An isoleucine on an exposed β-strand lay at the heart of the site, offering a binder both backbone hydrogen bonds and a nonpolar side chain. It belonged to the target, the RNA-binding domain of a bacterial DbpA/CsdA-type DEAD box helicase.

Target sequence: MVRIYIAAGRRMGIRPADLVGAIANEAKVNPRGIGDIEIADGFSLVELPECDADRVVQALSGATMRGRKVAVRRDDGRTRQR

Starting minibinder, 63 residues: MDAYFFRYRDSDGRIYFVVFFNDPSKISEEEILEVAYELMRSLGAKRARVEIDDGMITIYVDP

In silico complex, binder last:
């Protein structure tokens, strides 16, 4: 399992349903494999099987949530290099 | 009927077990309550909350 980072959170009105719906509809990934979801004020983290992570990141990078395009990245422990 | 299960942490750090349905036309109110009840029993939870939002149904179970 790996985590993906989504630059949208509670301040944008993001709910678990928004994240699950986007993954299922945009990435065509079996959402049954979704692990833990965290929704912070300005971002969200979603756990996915490693085999699905890149597909979801690519698919959601071109999608909108709540009418706004959001940044999506894989969070694999090499982030935060300033 | 497709139901998706995951664990959710909100911004206050609380953890919920969540069931999501993406097609409310395929589940009745009675079936929603049955799912909530079974999850509460299975997890030993004392309460559940149902959200219906833009035609999507989310059940939060607070263990």
């Amino acid at each position: 399992m790996v985590r993906i980072y989504i630059a949208a959170g509670r301040r944008m009105g993001i709910r678990p349903a928004d994240l699950v719906g986007a993954i299922a509809n945009e990435a065509k990934v079996n959402p049954r494999g979704i692990g833990d979801i965290e929704i912070a004020d300005g971002f969200s983290l979603v756990e996915l099987p490693e085999c699905d992570a890149d597909r979801v990141v690519q698919a959601l990078s071109g999608a909108t949530m709540r009418g706004r395009k959001v940044a999506v990245r894989r969070d694999d422990g090499r982030t935060r290099q300033r | 009927m497709d139901a998706y299960f995951f664990r959710y942490r909100d911004s206050d750090g609380r953890i919920y077990f969540v069931v999501f349905f993406n097609d409310p036309s395929k589940i009745s109110e009675e079936e929603i309550l049955e799912v909530a009840y079974e999850l509460m029993r299975s997890l030993g939870a004392k309460r559940a909350r149902v959200e219906i939002d833009d035609g999507m149904i989310t059940i939060y179970v607070d263990p």

The binder's first strand paired with that isoleucine, Ile37, and with target Ile39. Binder Phe6, Tyr8 and Phe20 covered a nonpolar patch that included target Pro16, Ala17 and Val20, while acidic binder residues met target Arg15 and Arg66. Nothing here was measured experimentally: all structures and outcomes are computational predictions.

## Candidate 1: serine and phenylalanine

S11A+F20I was predicted to stabilize the complex and became the running best. Binder Ala11 gave up serine's hydrogen bond to target Arg10 and rested against that residue instead, keeping the backbone bond to target Ile39. Binder Ile20 added target Pro16 to the existing contacts with Ala17 and Val20. A branched side chain may have fitted this helical surface better than a flat ring, though neither swap was tested alone.

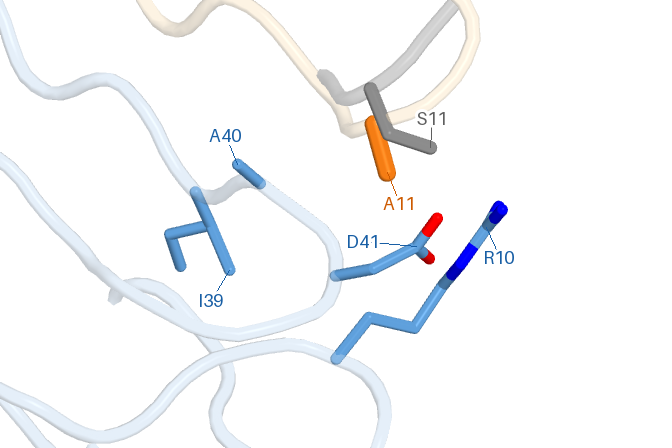
S11A beside target Arg10, Ile39, Ala40 and Asp41, with the old side chain gray, the new one orange and target residues blue. Here and below, any dashes link polar atoms that lie close in one sampled model; some don't hold up in repeat predictions, and the text doesn't count them.

## Candidate 2: the loop after the second strand

N22M+P24A ranked higher, and both swaps were carried forward. Binder Asn22 had made no lasting contact, whereas methionine brushed target Val20, Gly21, Ala24 and Asn25, perhaps extending the nonpolar cover. Binder position 24 stayed off the interface.

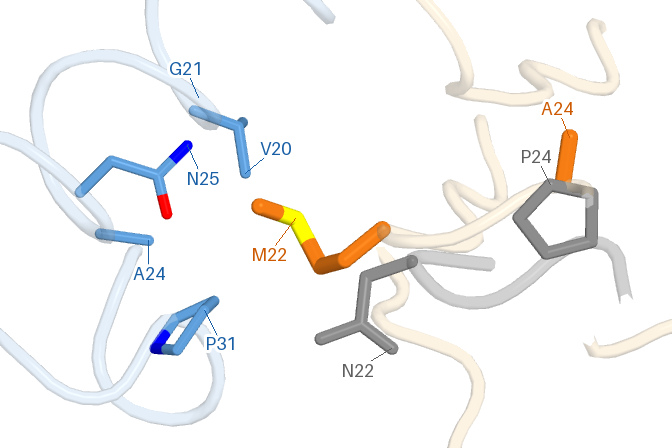
N22M+P24A with target Val20, Gly21, Ala24 and Asn25.

## Candidate 3: a leucine and two acids

A3L+D12E+E31D gave a predicted loss. Binder Leu3 gained a backbone hydrogen bond to target Arg32, binder Glu12 preserved aspartate's salt bridge to target Arg10, and binder position 31 remained out of contact. These contacts did not explain the result.

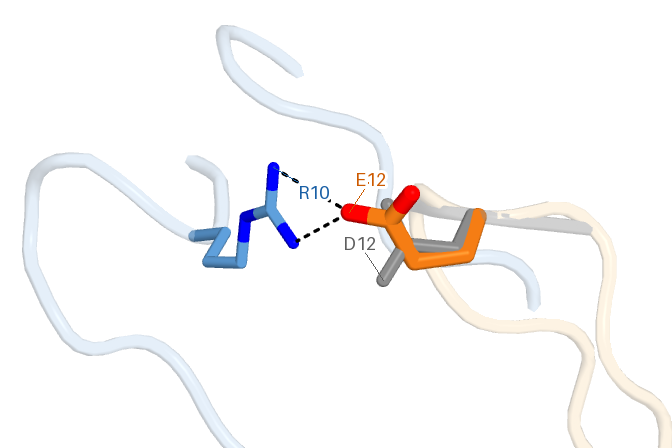
D12E with target Arg10.

## Candidate 4: two tyrosines

R7Y+A11Y ranked lower than the running best. Binder Tyr7 maintained strand pairing but lacked arginine's packing and salt bridge with target Asp36. Binder Tyr11 reached target Asp41, while the neighboring binder Asp12 lost its bridge to target Arg10. The neutral rings apparently could not make up for the missing charge pairs.

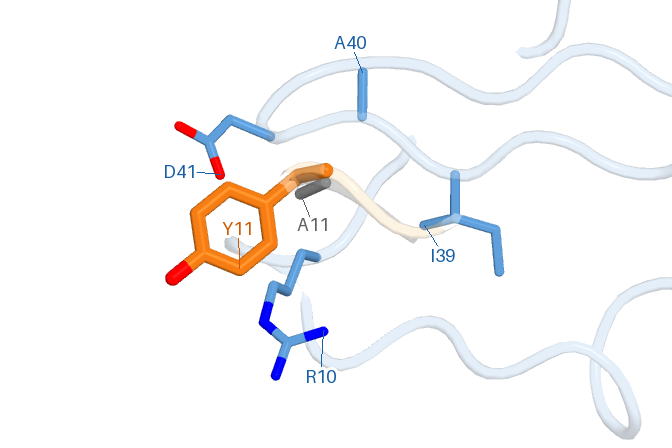
A11Y with target Arg10, Ile39, Ala40 and Asp41.

## Candidate 5: phenylalanine and tryptophan

A11F+D53W was predicted to destabilize the complex. Binder Phe11 retained alanine's contacts, but binder Asp12 again parted from target Arg10. At binder position 53, tryptophan traded a salt bridge with target Arg66 for packing against target Arg15, Asp18 and Arg66 and a hydrogen bond to Asp18. Charge pairing may have mattered more than added surface here.

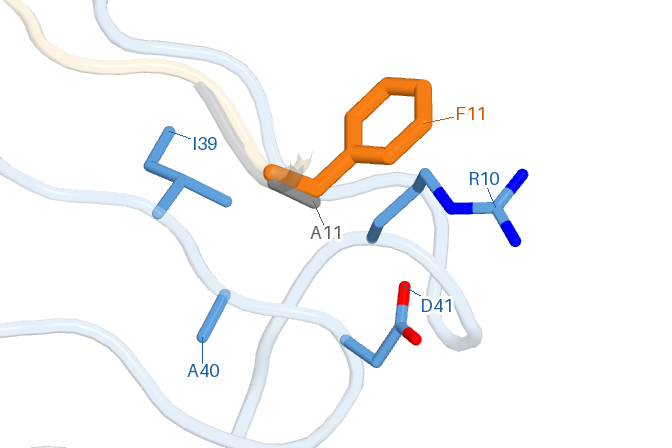
A11F with target Arg10, Ile39 and Ala40.

## Candidate 6: positions 6, 12 and 20

A large predicted loss followed from the combination F6S+D12L+I20V.

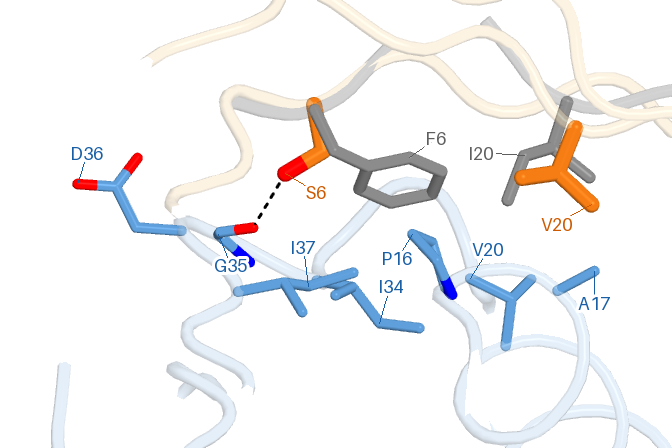
F6S+I20V with target Pro16, Val20, Ile34 and Ile37.

## Candidate 7: threonine and glutamate

D2T+A11E ranked about level and was not kept. Binder Glu11 formed a salt bridge to target Arg10 as binder Asp12 lost its own, and it also approached the like charge of target Asp41. One bridge seemingly stood in for the other, which the aromatic swaps could not offer. Binder position 2 grazed target Arg32 either way.

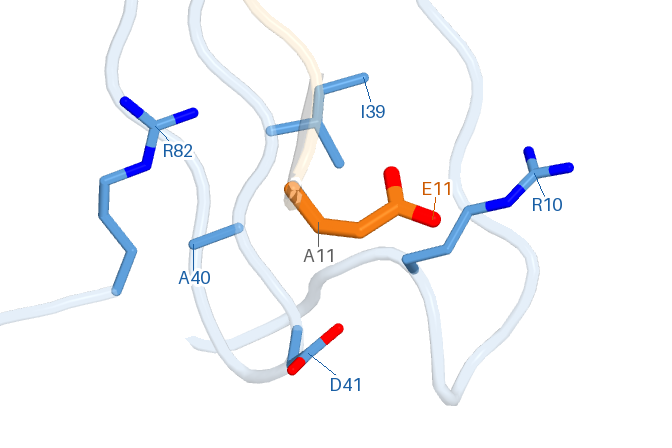
A11E with target Arg10, Ala40 and Asp41.

## Candidate 8: proline and leucine

D10P+Y60L ranked far lower. Binder Tyr60 had lain against target Pro16, a contact leucine did not sustain. Binder Pro10 skimmed target Ile39 as aspartate had, but binder Ala11 and Asp12 both released target Arg10. Proline's constrained backbone may have reshaped the adjoining loop.

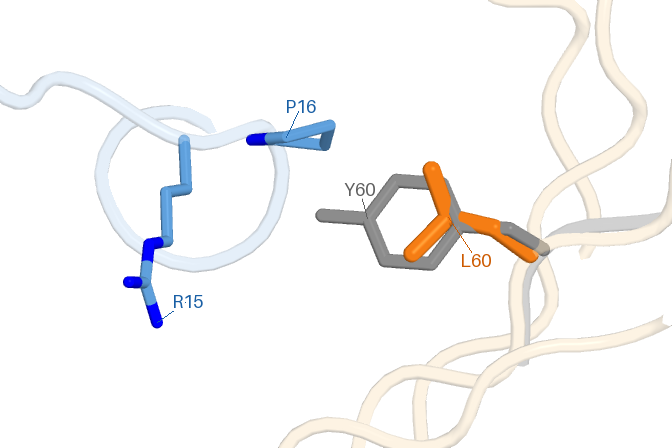
Y60L with target Arg15 and Pro16.

## Candidate 9: the first and fourth strands

R7S+D10L+T58I was predicted to destabilize the complex greatly. Binder Ser7 offered target Asp36 a hydrogen bond in place of a salt bridge. Binder Leu10 and Ile58 firmed up light contacts with target Ile39 and Ala17, respectively, yet binder Tyr8 left Ile39 and the loop lost target Arg10. New nonpolar contacts, here and elsewhere, apparently did not compensate.

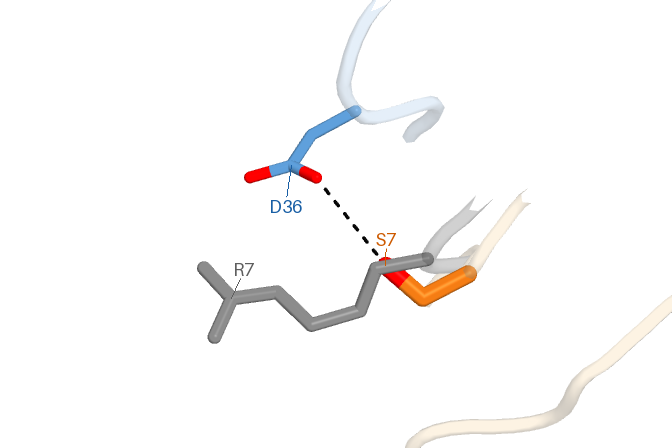
R7S with target Asp36.

## Candidate 10: two charged positions

R9H+D12L produced a predicted loss. Binder His9 kept arginine's backbone bonds to target Ile37 and Ile39 and its contact with target Glu38. Binder Leu12 could not pair with target Arg10, making that missing salt bridge the likelier cause.

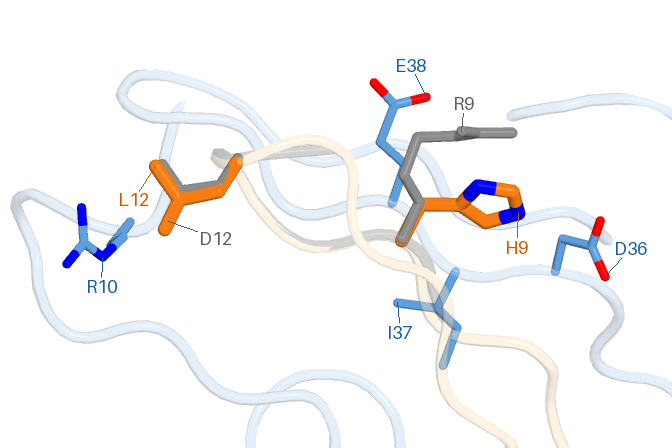
R9H+D12L with target Arg10, Ile37 and Glu38.

## Candidate 11: aromatics of the first strand

Y4V+F6R ranked far below the running best. Binder Val4 still met target Pro31 but, unlike tyrosine, missed Arg32. Binder Arg6 hydrogen-bonded to the target backbone at Arg32 and Ile34 while abandoning phenylalanine's contacts with target Val20 and Ile37. Polar bonds seemed a poor substitute for covering those nonpolar side chains.

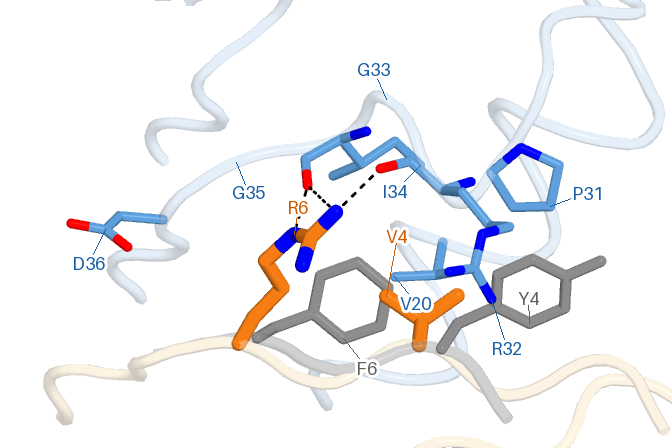
Y4V+F6R with target Val20, Pro31, Arg32 and Ile34.

## Candidate 12: glutamine and aspartate

Y4Q+R9D brought a large predicted loss, and the binder could not be placed reliably on the target. Binder Tyr4 had covered target Pro31 and Arg32, and binder Arg9 had lain alongside target Glu38. Aspartate might repel that glutamate, but no dependable structure supported the idea.

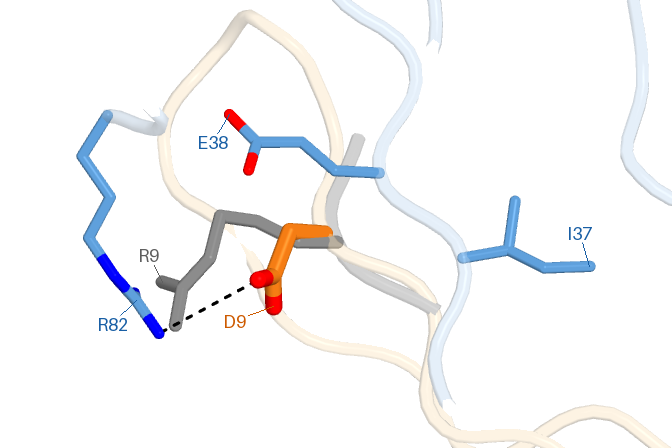
R9D with target Ile37 and Glu38.

## Candidate 13: two strands and a helix

V19A+E38M+I52V left the ranking essentially unchanged and was set aside. None of these binder positions engaged the target before or after. Binder Ile20 lost contact with target Ala17, at no evident net cost.

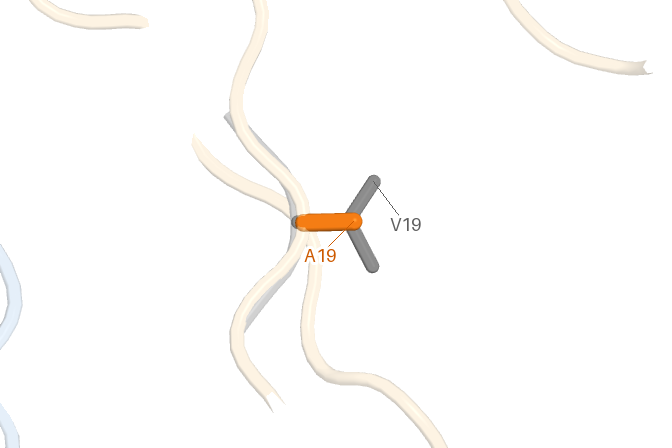
V19A, with no target residue near enough to draw.

## Candidate 14: positions 20 and 22

I20F+M22S ranked lower. Restoring binder Phe20 removed the contact with target Pro16, consistent with the first candidate. Binder Ser22 lacked methionine's light touch on the target helix, and binder Met56 slipped off target Gly21. Thinner coverage of this helix plausibly accounted for the decline.

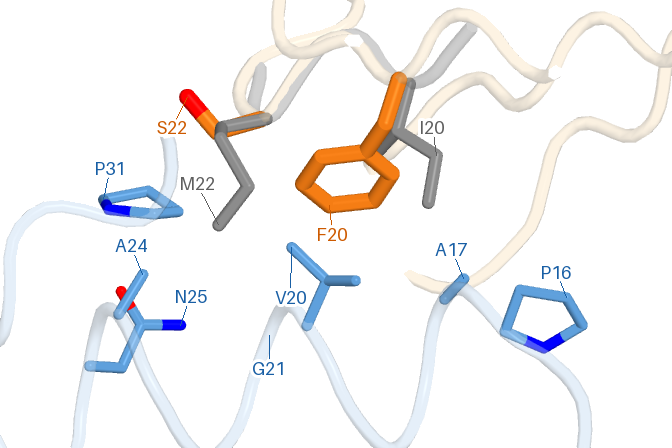
I20F+M22S with target Pro16, Ala17, Val20 and Gly21.

## Candidate 15: three conservative swaps

F6Y+D12E+V61L yielded a predicted gain and became the running best. Binder Tyr6 retained the ring's contacts with target Val20, Ile34 and Ile37 and added a hydrogen bond to the backbone of target Pro31. Binder Glu12 kept the bridge to target Arg10, and binder position 61 remained off the interface. Adding a polar bond without sacrificing packing was an attractive explanation, although that swap was not isolated.

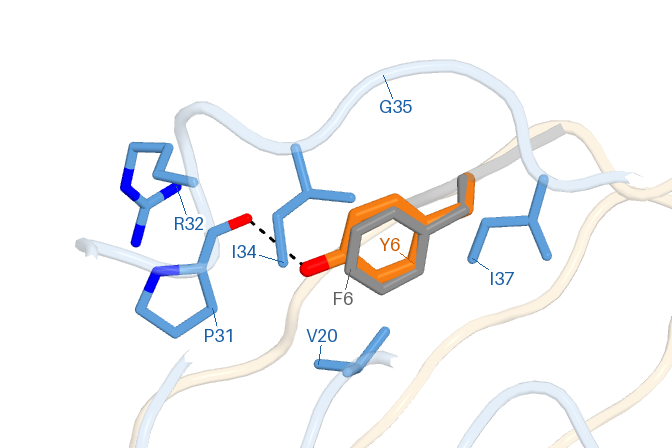
F6Y with target Val20, Pro31, Ile34 and Ile37.

## Candidate 16: histidine and tyrosine

Y6H+M22Y was predicted to destabilize the complex markedly. Binder His6 bonded to the target backbone at Ile34 and Gly35 instead of Pro31, and no longer reached target Val20. Binder Tyr22 settled on target Pro31, leaving the stretch methionine had brushed. Both swaps thus withdrew from Val20, a possible source of the loss.

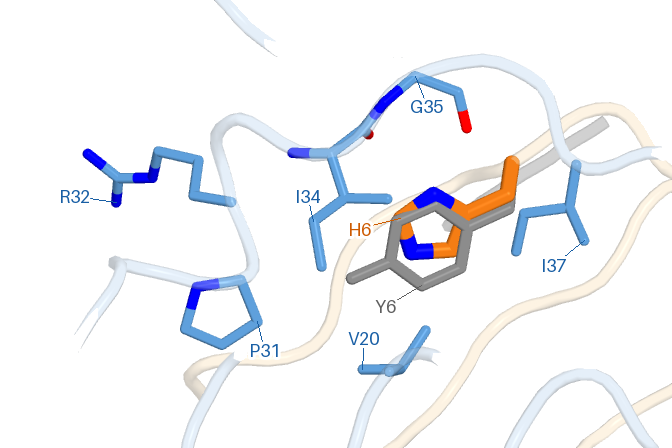
Y6H with target Val20, Pro31, Ile34 and Gly35.

## Candidate 17: acids around the third strand

E51V+D54S made no appreciable difference to the ranking and was not retained. Binder Val51 lost glutamate's salt bridge to target Arg15, while binder Ser54 removed a negative charge near target Asp18. The lost attraction and the relieved repulsion may have cancelled.

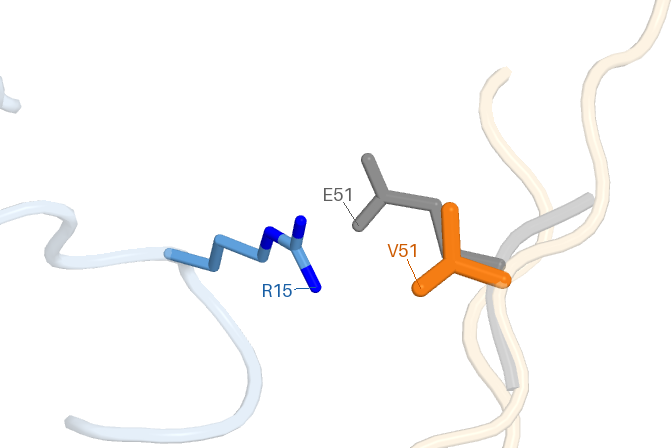
E51V with target Arg15.

## Candidate 18: two arginines

I20R+M22R ranked far lower and gave no trustworthy bound arrangement. Binder Ile20 and Met22 had faced the largely nonpolar surface around target Val20, where long, charged side chains would probably be costly to bury.

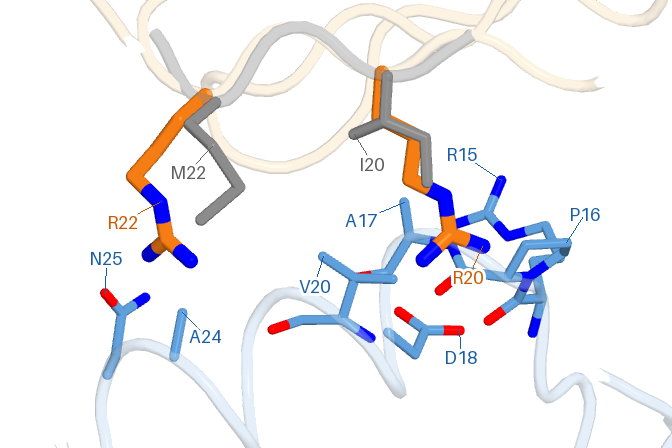
I20R+M22R laid onto the earlier design's pose, with target Arg15, Pro16, Ala17 and Val20.

## The resulting design

Candidate 15 was the overall best. Carrying F6Y+S11A+D12E+F20I+N22M+P24A+V61L, it ranked far higher than the start, and its interface was predicted with confidence.

Final sequence: MDAYFYRYRDAEGRIYFVVIFMDASKISEEEILEVAYELMRSLGAKRARVEIDDGMITIYLDP

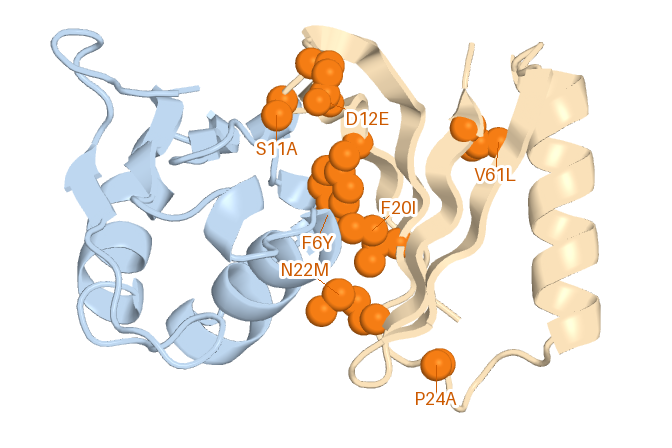
The final complex, with the target pale blue, the binder pale orange and side chains that differ from the start as orange spheres.

The predictions favored a binder that paired its backbone with target Ile37 and Ile39 through positions 7, 9 and 11. Beside that seam they favored nonpolar cover: binder Tyr4 on target Pro31, binder Tyr6 over target Val20 and Ile37, and binder Tyr8, Ile20 and Tyr60 around target Pro16, with Met22 at the margin. The preferred charge pairs joined binder Arg7 to target Asp36, an acid at binder position 12 to target Arg10, and binder Asp53 to target Arg15 and Arg66. A small alanine suited binder position 11.

Because swaps always came in groups, individual effects remained inferences. On the binder, the predictions argued against small or charged residues at position 6, aromatic rings at 11, proline at 10, an acid at 9, arginines at 20 and 22, and any swap that left target Arg10 without an acidic partner.